# Designing a minibinder for an archaeal PadR protein

The target is an archaeal protein containing the N-terminal domain of a PadR transcription regulator. Its site spans helices, strands and a loop, and presents tyrosines, arginines and hydrophobic side chains.

Target sequence: MKRGRPVSSQIRQNIIEILYFLGKSYGYDIYKVYMAVFPKITMRSVYYQLRKGVELEELKVERVIKEKGNYSWGSEAEKIYYKLGANAKPSGDKRIREYLEKIGKHGKD

Starting 68-residue minibinder: QTEKERAFKLISNSIRALLKNPKKMTDKVLNKLFKIYKKEFGGGGEEDDEKVEHRFYNLIDVLALQMQ

This is the structural model for those sequences.
């Protein structure tokens, strides 16, 4: 029996739920929503699960957007936007909806 | 080419090598590489560690996409 390690697949499911409500987003934005709604995880875990989700077709790269700035020394900064892929099975976790309504990202303004 | 550009190139090439051999992309190796990245590209002790960490992991994923 798996001991407490459903954490890995649960992290990915939580990311799926976040993207279900956001539609599309990038890793740092997903991380911030995650940390506001769910028990704390590492940023490494978020980015790992994003790569894993794309591999499993639960997520899909929606677009890579080039952004100018100083954080990409010697090259353009790029931002990867993700969306749900064909194998995603979101349940519509109310915790995320409630949080986004609270901060004004859905159905307000 | 500046010292920061040279350092960025070396770090990027290290990441590319790890992506080509995923068995070697361990937590220990990633921690070492992040420490180097933060030393070279962090905003000193005052920059939010989360922003530096985001840039590091974002870079890994950007390079992974380029290599597909």

Every structure and binding outcome here is computed from modelled complexes, not measured. Each mutant is compared with the template, meaning the best design so far. Residues belong to the binder unless assigned to the target.

## Histidine 54 to tyrosine

Q: His54, in helix 3, touches target Tyr26, Tyr28 and Met43 and hydrogen-bonds to target Tyr47. Does tyrosine weaken or strengthen predicted binding?

A: It weakens it greatly. No reliable complex emerges, perhaps because the larger ring fits poorly here.

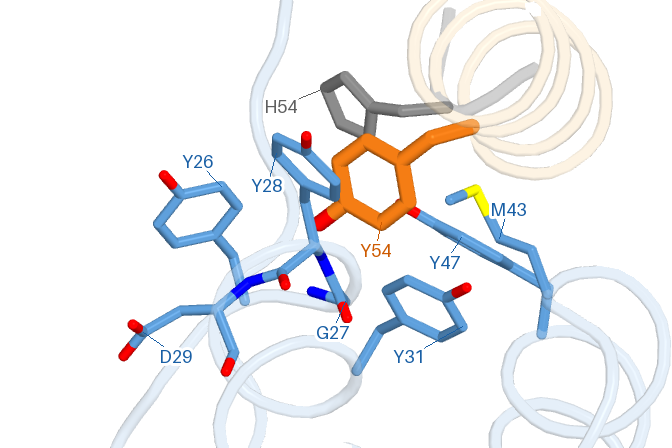
Histidine 54 to tyrosine, overlaid on the template's pose near target Tyr28, Met43 and Tyr47, with the old side chain gray, the new orange and the target blue. Here and below, any dashes link polar atoms that lie close in one sampled model; the text follows the consensus of the predictions, so the two can differ.

## Leucine 30 to phenylalanine

Q: Leu30, in helix 2, rests against target Arg44. Is phenylalanine a predicted gain or loss?

A: Seemingly a loss. Phe30 finds no stable contact, although Tyr57 reaches target Met43 and Asp61 hydrogen-bonds to target Tyr82. An aliphatic side chain may fit better beside the arginine.

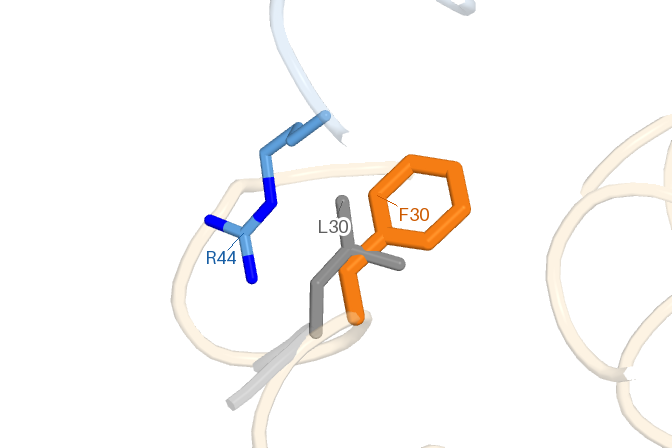
Leucine 30 to phenylalanine, beside target Arg44.

## Lysine 9 to glutamate

Q: Lys9, in helix 1, has no lasting target contact. Would ordering glutamate give me a better binder?

A: Yes, a better predicted binder, and the new template. Glu9 also lacks a partner, so contacts offer no explanation; negative charge may complement this positively charged target.

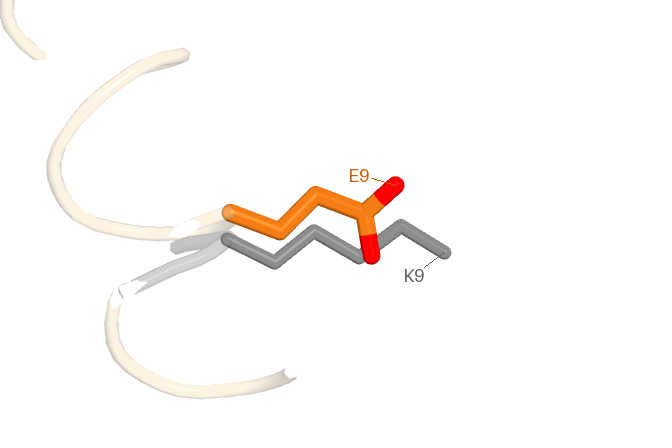
Lysine 9 to glutamate, with no target residue close enough to draw.

## Phenylalanine 41 to tryptophan, lysine 51 to arginine

Q: Phe41, in helix 2, touches target Trp73 and makes a backbone hydrogen bond to target Ser72. Lys51, in helix 3, meets target Tyr28. Does this pair weaken or strengthen modelled binding?

A: It weakens it. Arg51 keeps its contact, but Trp41 disengages and Lys4 loses target Trp73. Disruption at that loop seems likely, though neither replacement is isolated.

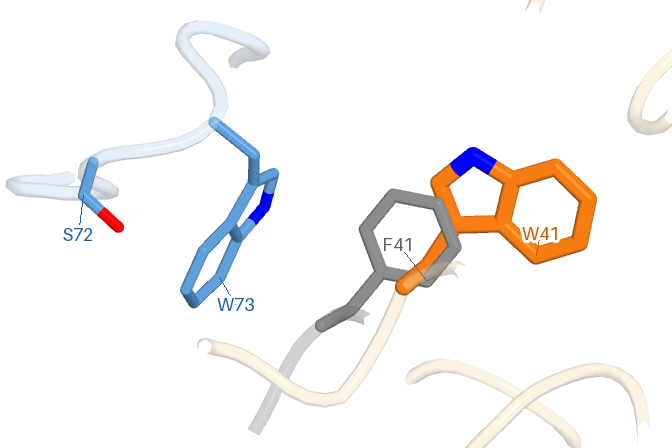
Phenylalanine 41 to tryptophan, near target Ser72 and Trp73.

## Isoleucine 60 to glutamate, aspartate 61 to asparagine

Q: In helix 3, Ile60 grazes target Arg51, while Asp61 forms a salt bridge with it and touches target Tyr47. Is this mutant a predicted gain or loss?

A: Seemingly a gain, and it becomes the template. Glu60 takes over the salt bridge, while Asn61 hydrogen-bonds to target Arg51 and the backbone of target Tyr47. Unlike a carboxylate, an amide both donates and accepts hydrogen bonds, which may help, though either replacement could be responsible.

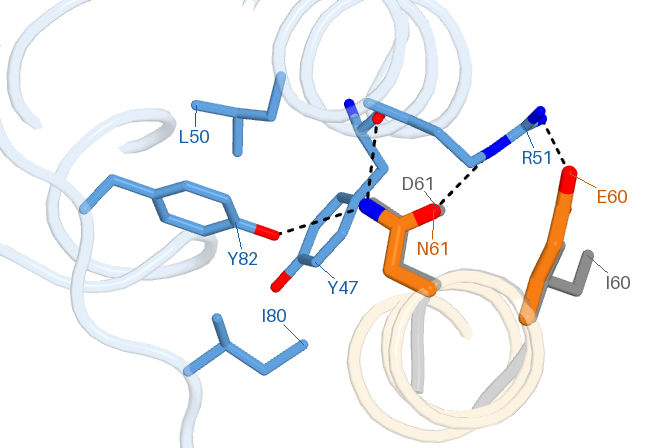
Isoleucine 60 to glutamate and aspartate 61 to asparagine, near target Tyr47, Arg51 and Tyr82.

## Phenylalanine 8 to glutamine, glutamate 50 to phenylalanine, lysine 51 to phenylalanine, leucine 65 to glutamate

Q: Phe8, in helix 1, touches target Trp73. In helix 3, Glu50 contacts target Tyr31 and Met43, Lys51 meets target Tyr28, and Leu65 meets target Val61. Would these replacements give me a better binder?

A: No, a far worse predicted binder, without a dependable bound arrangement. Making two hydrophobic contacts polar may contribute, but the effects cannot be separated.

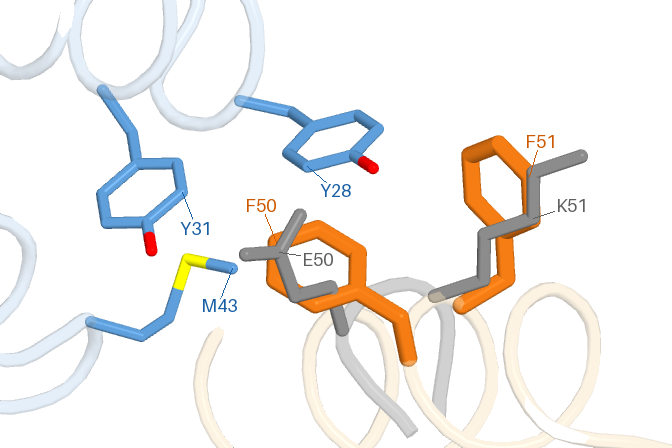
Glutamate 50 and lysine 51 to phenylalanine, overlaid on the template's pose near target Tyr28, Tyr31 and Met43.

## Histidine 54 to tyrosine in the current template

Q: His54 now touches target Tyr28 and Met43 and still hydrogen-bonds to target Tyr47. Does tyrosine weaken or strengthen predicted binding here?

A: It weakens it. Tyr54 keeps the packing but lacks the hydrogen bond. Met25 also loses its backbone bond to target Arg44, and Glu50 leaves target Met43. Histidine's compact ring probably allows packing and bonding together.

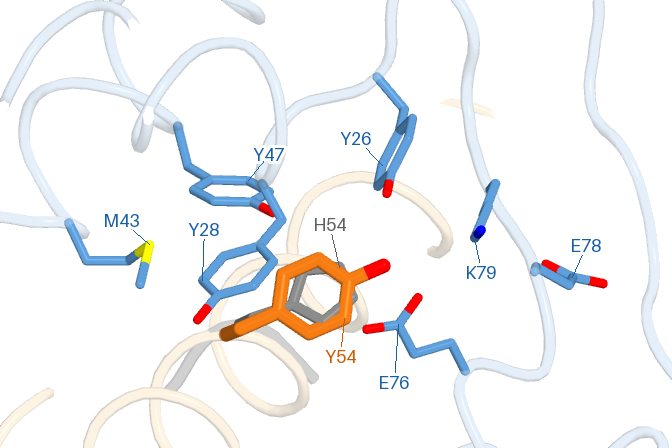
Histidine 54 to tyrosine, among target Tyr28, Met43 and Tyr47.

## Leucine 30 to isoleucine, glutamate 50 to lysine

Q: Leu30 touches target Arg44; Glu50 hydrogen-bonds to target Tyr31 and touches target Met43. Is this pair a predicted gain or loss?

A: Seemingly neither; the template stays. Ile30 keeps its contact, and Lys50 lies against target Tyr28 and Met43. Contacts with target Tyr31, Trp73 and Arg44 disappear from positions 50, 4 and 25, respectively, suggesting they are dispensable or compensated.

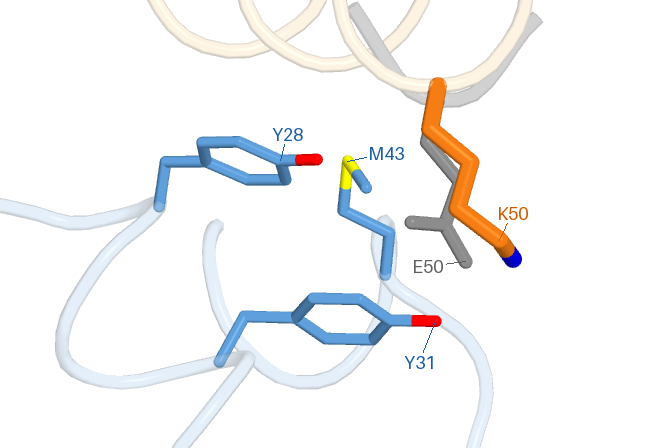
Glutamate 50 to lysine, near target Tyr28, Tyr31 and Met43.

## Leucine 30 to phenylalanine, glutamate 53 to leucine

Q: Leu30 meets target Arg44, and Glu53, in helix 3, leans on target Met43. Would ordering this mutant give me a better binder?

A: No, a worse predicted binder. Both contacts survive and Tyr57 gains target Met43, but Glu50 loses packing against target Tyr31. Phe30 is the suspect, given its earlier loss alone; Leu53's effect is unresolved.

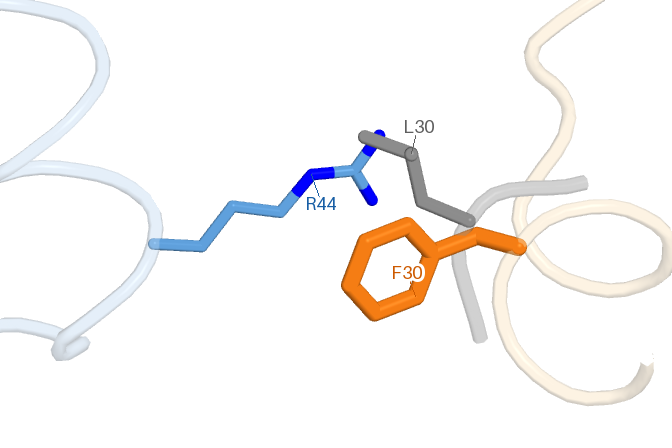
Leucine 30 to phenylalanine, next to target Arg44.

## Lysine 28 to serine, valine 29 to serine, asparagine 61 to aspartate, leucine 65 to aspartate

Q: Lys28 and Val29, in helix 2, lack stable target contacts. Asn61 bonds to target Tyr47 and Arg51, and Leu65 touches target Val61. Do these replacements weaken or strengthen computed binding?

A: They weaken it greatly. Asp61 trades asparagine's bonds for one to target Tyr82, Asp65 only grazes the valine, and Glu50 loses packing against target Tyr31. Neither serine engages the target. Losing the amide and placing charge against a hydrophobic surface may both hurt.

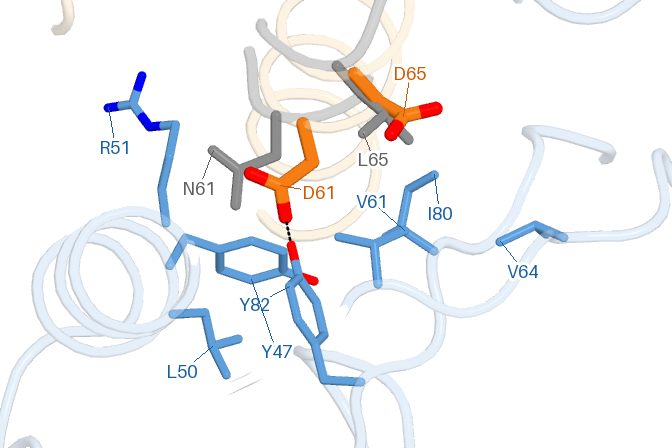
Asparagine 61 and leucine 65 to aspartate, near target Tyr47, Arg51, Val61 and Tyr82.

## Lysine 51 to isoleucine

Q: Lys51 rests on target Tyr28. Is isoleucine a predicted gain or loss?

A: Seemingly a wash, so the template stays. Ile51 keeps the contact, although Lys4 loses target Trp73. Packing here apparently needs no positive charge.

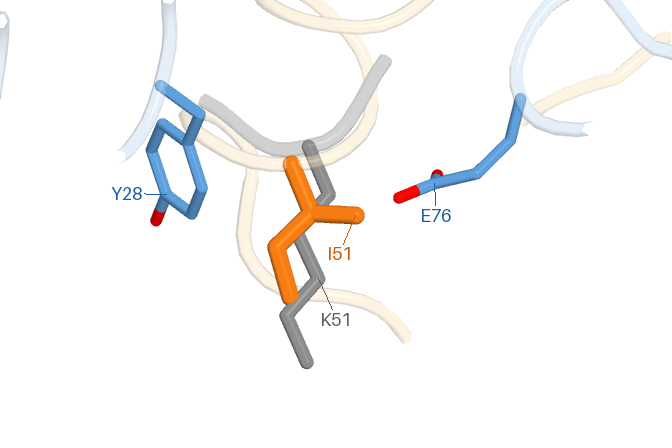
Lysine 51 to isoleucine, near target Tyr28 and Glu76.

## Lysine 24 to leucine, lysine 38 to phenylalanine, glutamate 47 to aspartate, glutamate 60 to isoleucine

Q: Lys24 and Glu47, in loops, and Lys38, in helix 2, lack lasting target contacts. Glu60 forms a salt bridge with target Arg51. Would this mutant give me a better binder?

A: Yes, a better predicted binder, and the new template. Leu24, Phe38 and Asp47 remain unengaged, Ile60 merely brushes the arginine, and Glu50 gains a hydrogen bond to target Tyr28. Contacts hardly explain the gain, but the salt bridge appears dispensable.

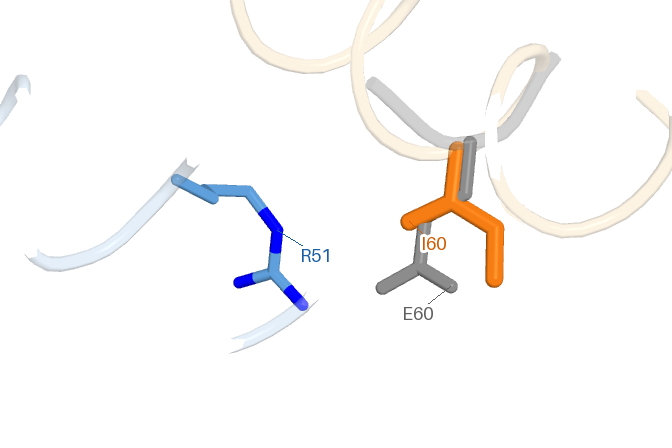
Glutamate 60 to isoleucine, beside target Arg51.

## Phenylalanine 8 to tryptophan, glutamate 50 to arginine, alanine 64 to serine, glutamine 66 to isoleucine

Q: Phe8 touches target Trp73, and Glu50 hydrogen-bonds to target Tyr28 and Tyr31. Late in helix 3, Ala64 meets target Arg51 and Gln66 grazes target Glu78. Do these replacements weaken or strengthen predicted binding?

A: They weaken it. Trp8 shifts to target Tyr71, Glu5 loses target Trp73, and Arg50 retains only target Met43. Ser64 scarcely reaches its partner, and Ile66 has none. Any of these losses may contribute.

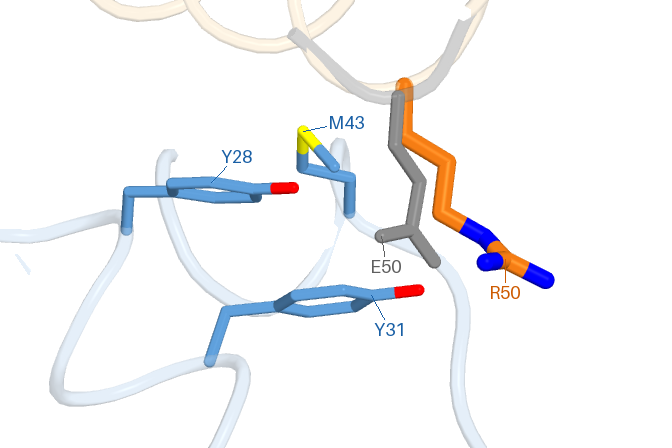
Glutamate 50 to arginine, near target Tyr28, Tyr31 and Met43.

## Phenylalanine 8 to valine, histidine 54 to tryptophan, asparagine 61 to glutamate, glutamine 66 to tyrosine

Q: Phe8 meets target Trp73, and Gln66 brushes target Glu78. His54 and Asn61 hydrogen-bond to target Tyr47, the asparagine also to target Arg51 and Tyr82. Is this mutant a predicted gain or loss?

A: Seemingly a large loss, with no trustworthy complex. Disturbing both hydrogen-bonding positions is a plausible cause, though unproven among four replacements.

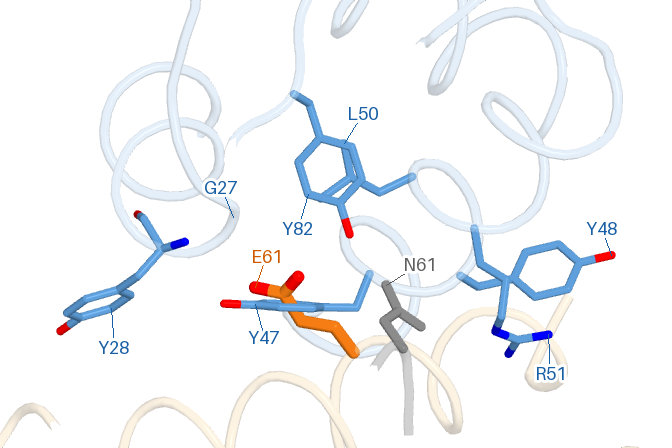
Asparagine 61 to glutamate, overlaid on the template's pose near target Tyr47, Arg51 and Tyr82.

## Glutamate 53 to aspartate

Q: Glu53 lies against target Met43. Would ordering aspartate give me a better binder?

A: No, a far worse predicted binder that cannot be placed reliably. Charge is unchanged, so shorter reach or aspartate's lower helix propensity may be responsible.

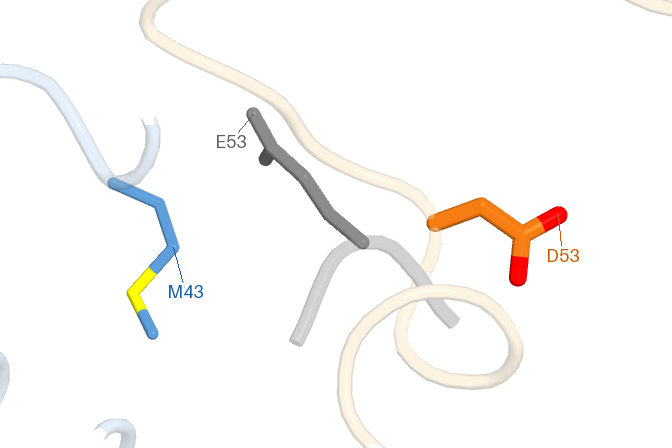
Glutamate 53 to aspartate, beside target Met43.

## Leucine 19 to tyrosine, tyrosine 57 to leucine

Q: Leu19, in helix 1, touches target Arg51; Tyr57, in helix 3, touches target Arg44 and Tyr47. Does this exchange weaken or strengthen modelled binding?

A: It weakens it. Tyr19 and Asn31 gain hydrogen bonds to target Arg51 and Arg44, respectively, and Leu57 adds target Met43. However, His54 loses its hydrogen bond and Lys51 leaves target Tyr28, suggesting that helix 3 sits less well.

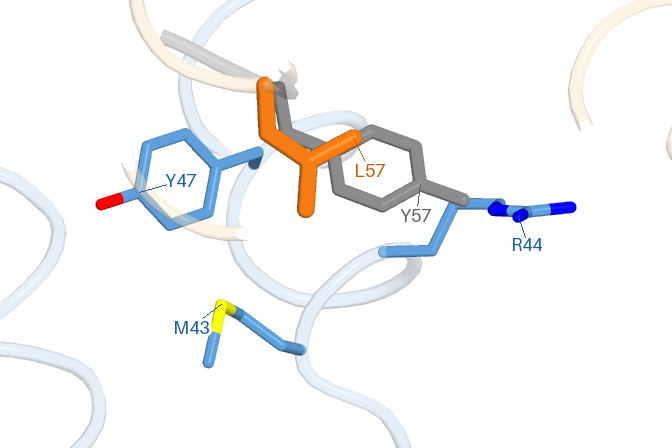
Tyrosine 57 to leucine, near target Met43, Arg44 and Tyr47.

## Asparagine 61 to serine

Q: Asn61 hydrogen-bonds to the target's Arg51, Tyr82 and Tyr47 backbone. Is serine a predicted gain or loss?

A: Seemingly a large loss. Ser61 only skims target Tyr47, Ile80 and Tyr82, and new bonds from Asn31 and Tyr57 to target Arg44 fail to compensate. Serine is probably too short to bridge asparagine's partners.

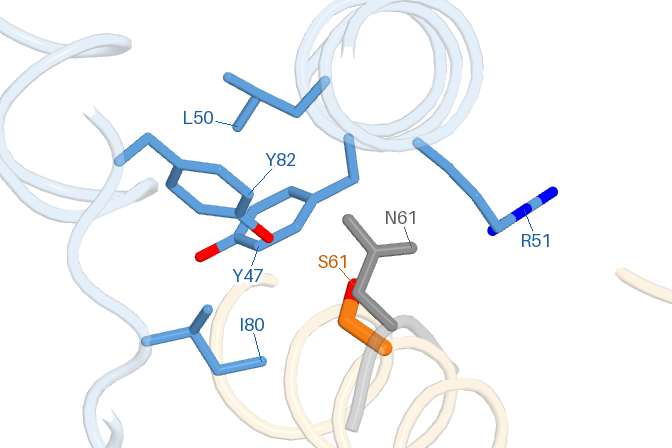
Asparagine 61 to serine, among target Tyr47, Arg51, Ile80 and Tyr82.

## What this target wants

The best design overall: QTEKERAFELISNSIRALLKNPKLMTDKVLNKLFKIYFKEFGGGGEDDDEKVEHRFYNLINVLALQMQ

It carries lysine 9 to glutamate, lysine 24 to leucine, lysine 38 to phenylalanine, glutamate 47 to aspartate and aspartate 61 to asparagine. Its complex is confidently modelled, and its predicted binding is far better than the starting design's.

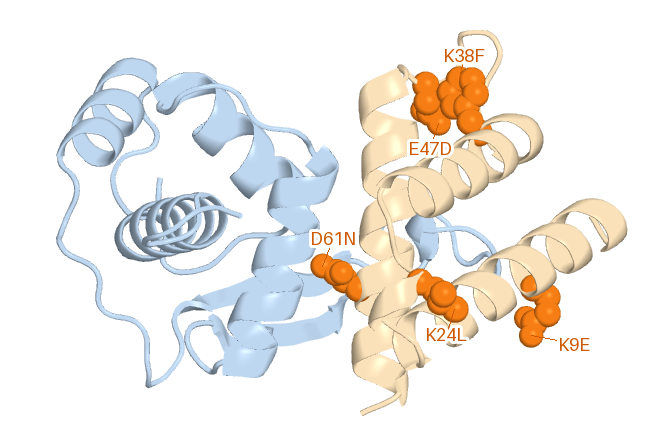
The final complex, with the target pale blue, the binder pale orange and side chains that differ from the start as orange spheres.

The predictions favor an interface carried by helix 3. They prefer asparagine's amide at 61, histidine's compact, hydrogen-bonding ring at 54, and glutamate over aspartate at 53, beside target Met43. In helix 2, they favor an aliphatic residue at 30 against target Arg44.

Combined replacements suggest, less firmly, keeping Phe8 and Phe41 around target Trp73, aromatic Tyr57 against target Tyr47, and hydrophobic Leu65 against target Val61. Positions 50, 51 and 60 tolerate some variety, and removing lysines outside the interface may help.

The predictions discourage larger rings at 30 and 54, shorter side chains at 53 and 61 and, tentatively, negative charge at 65.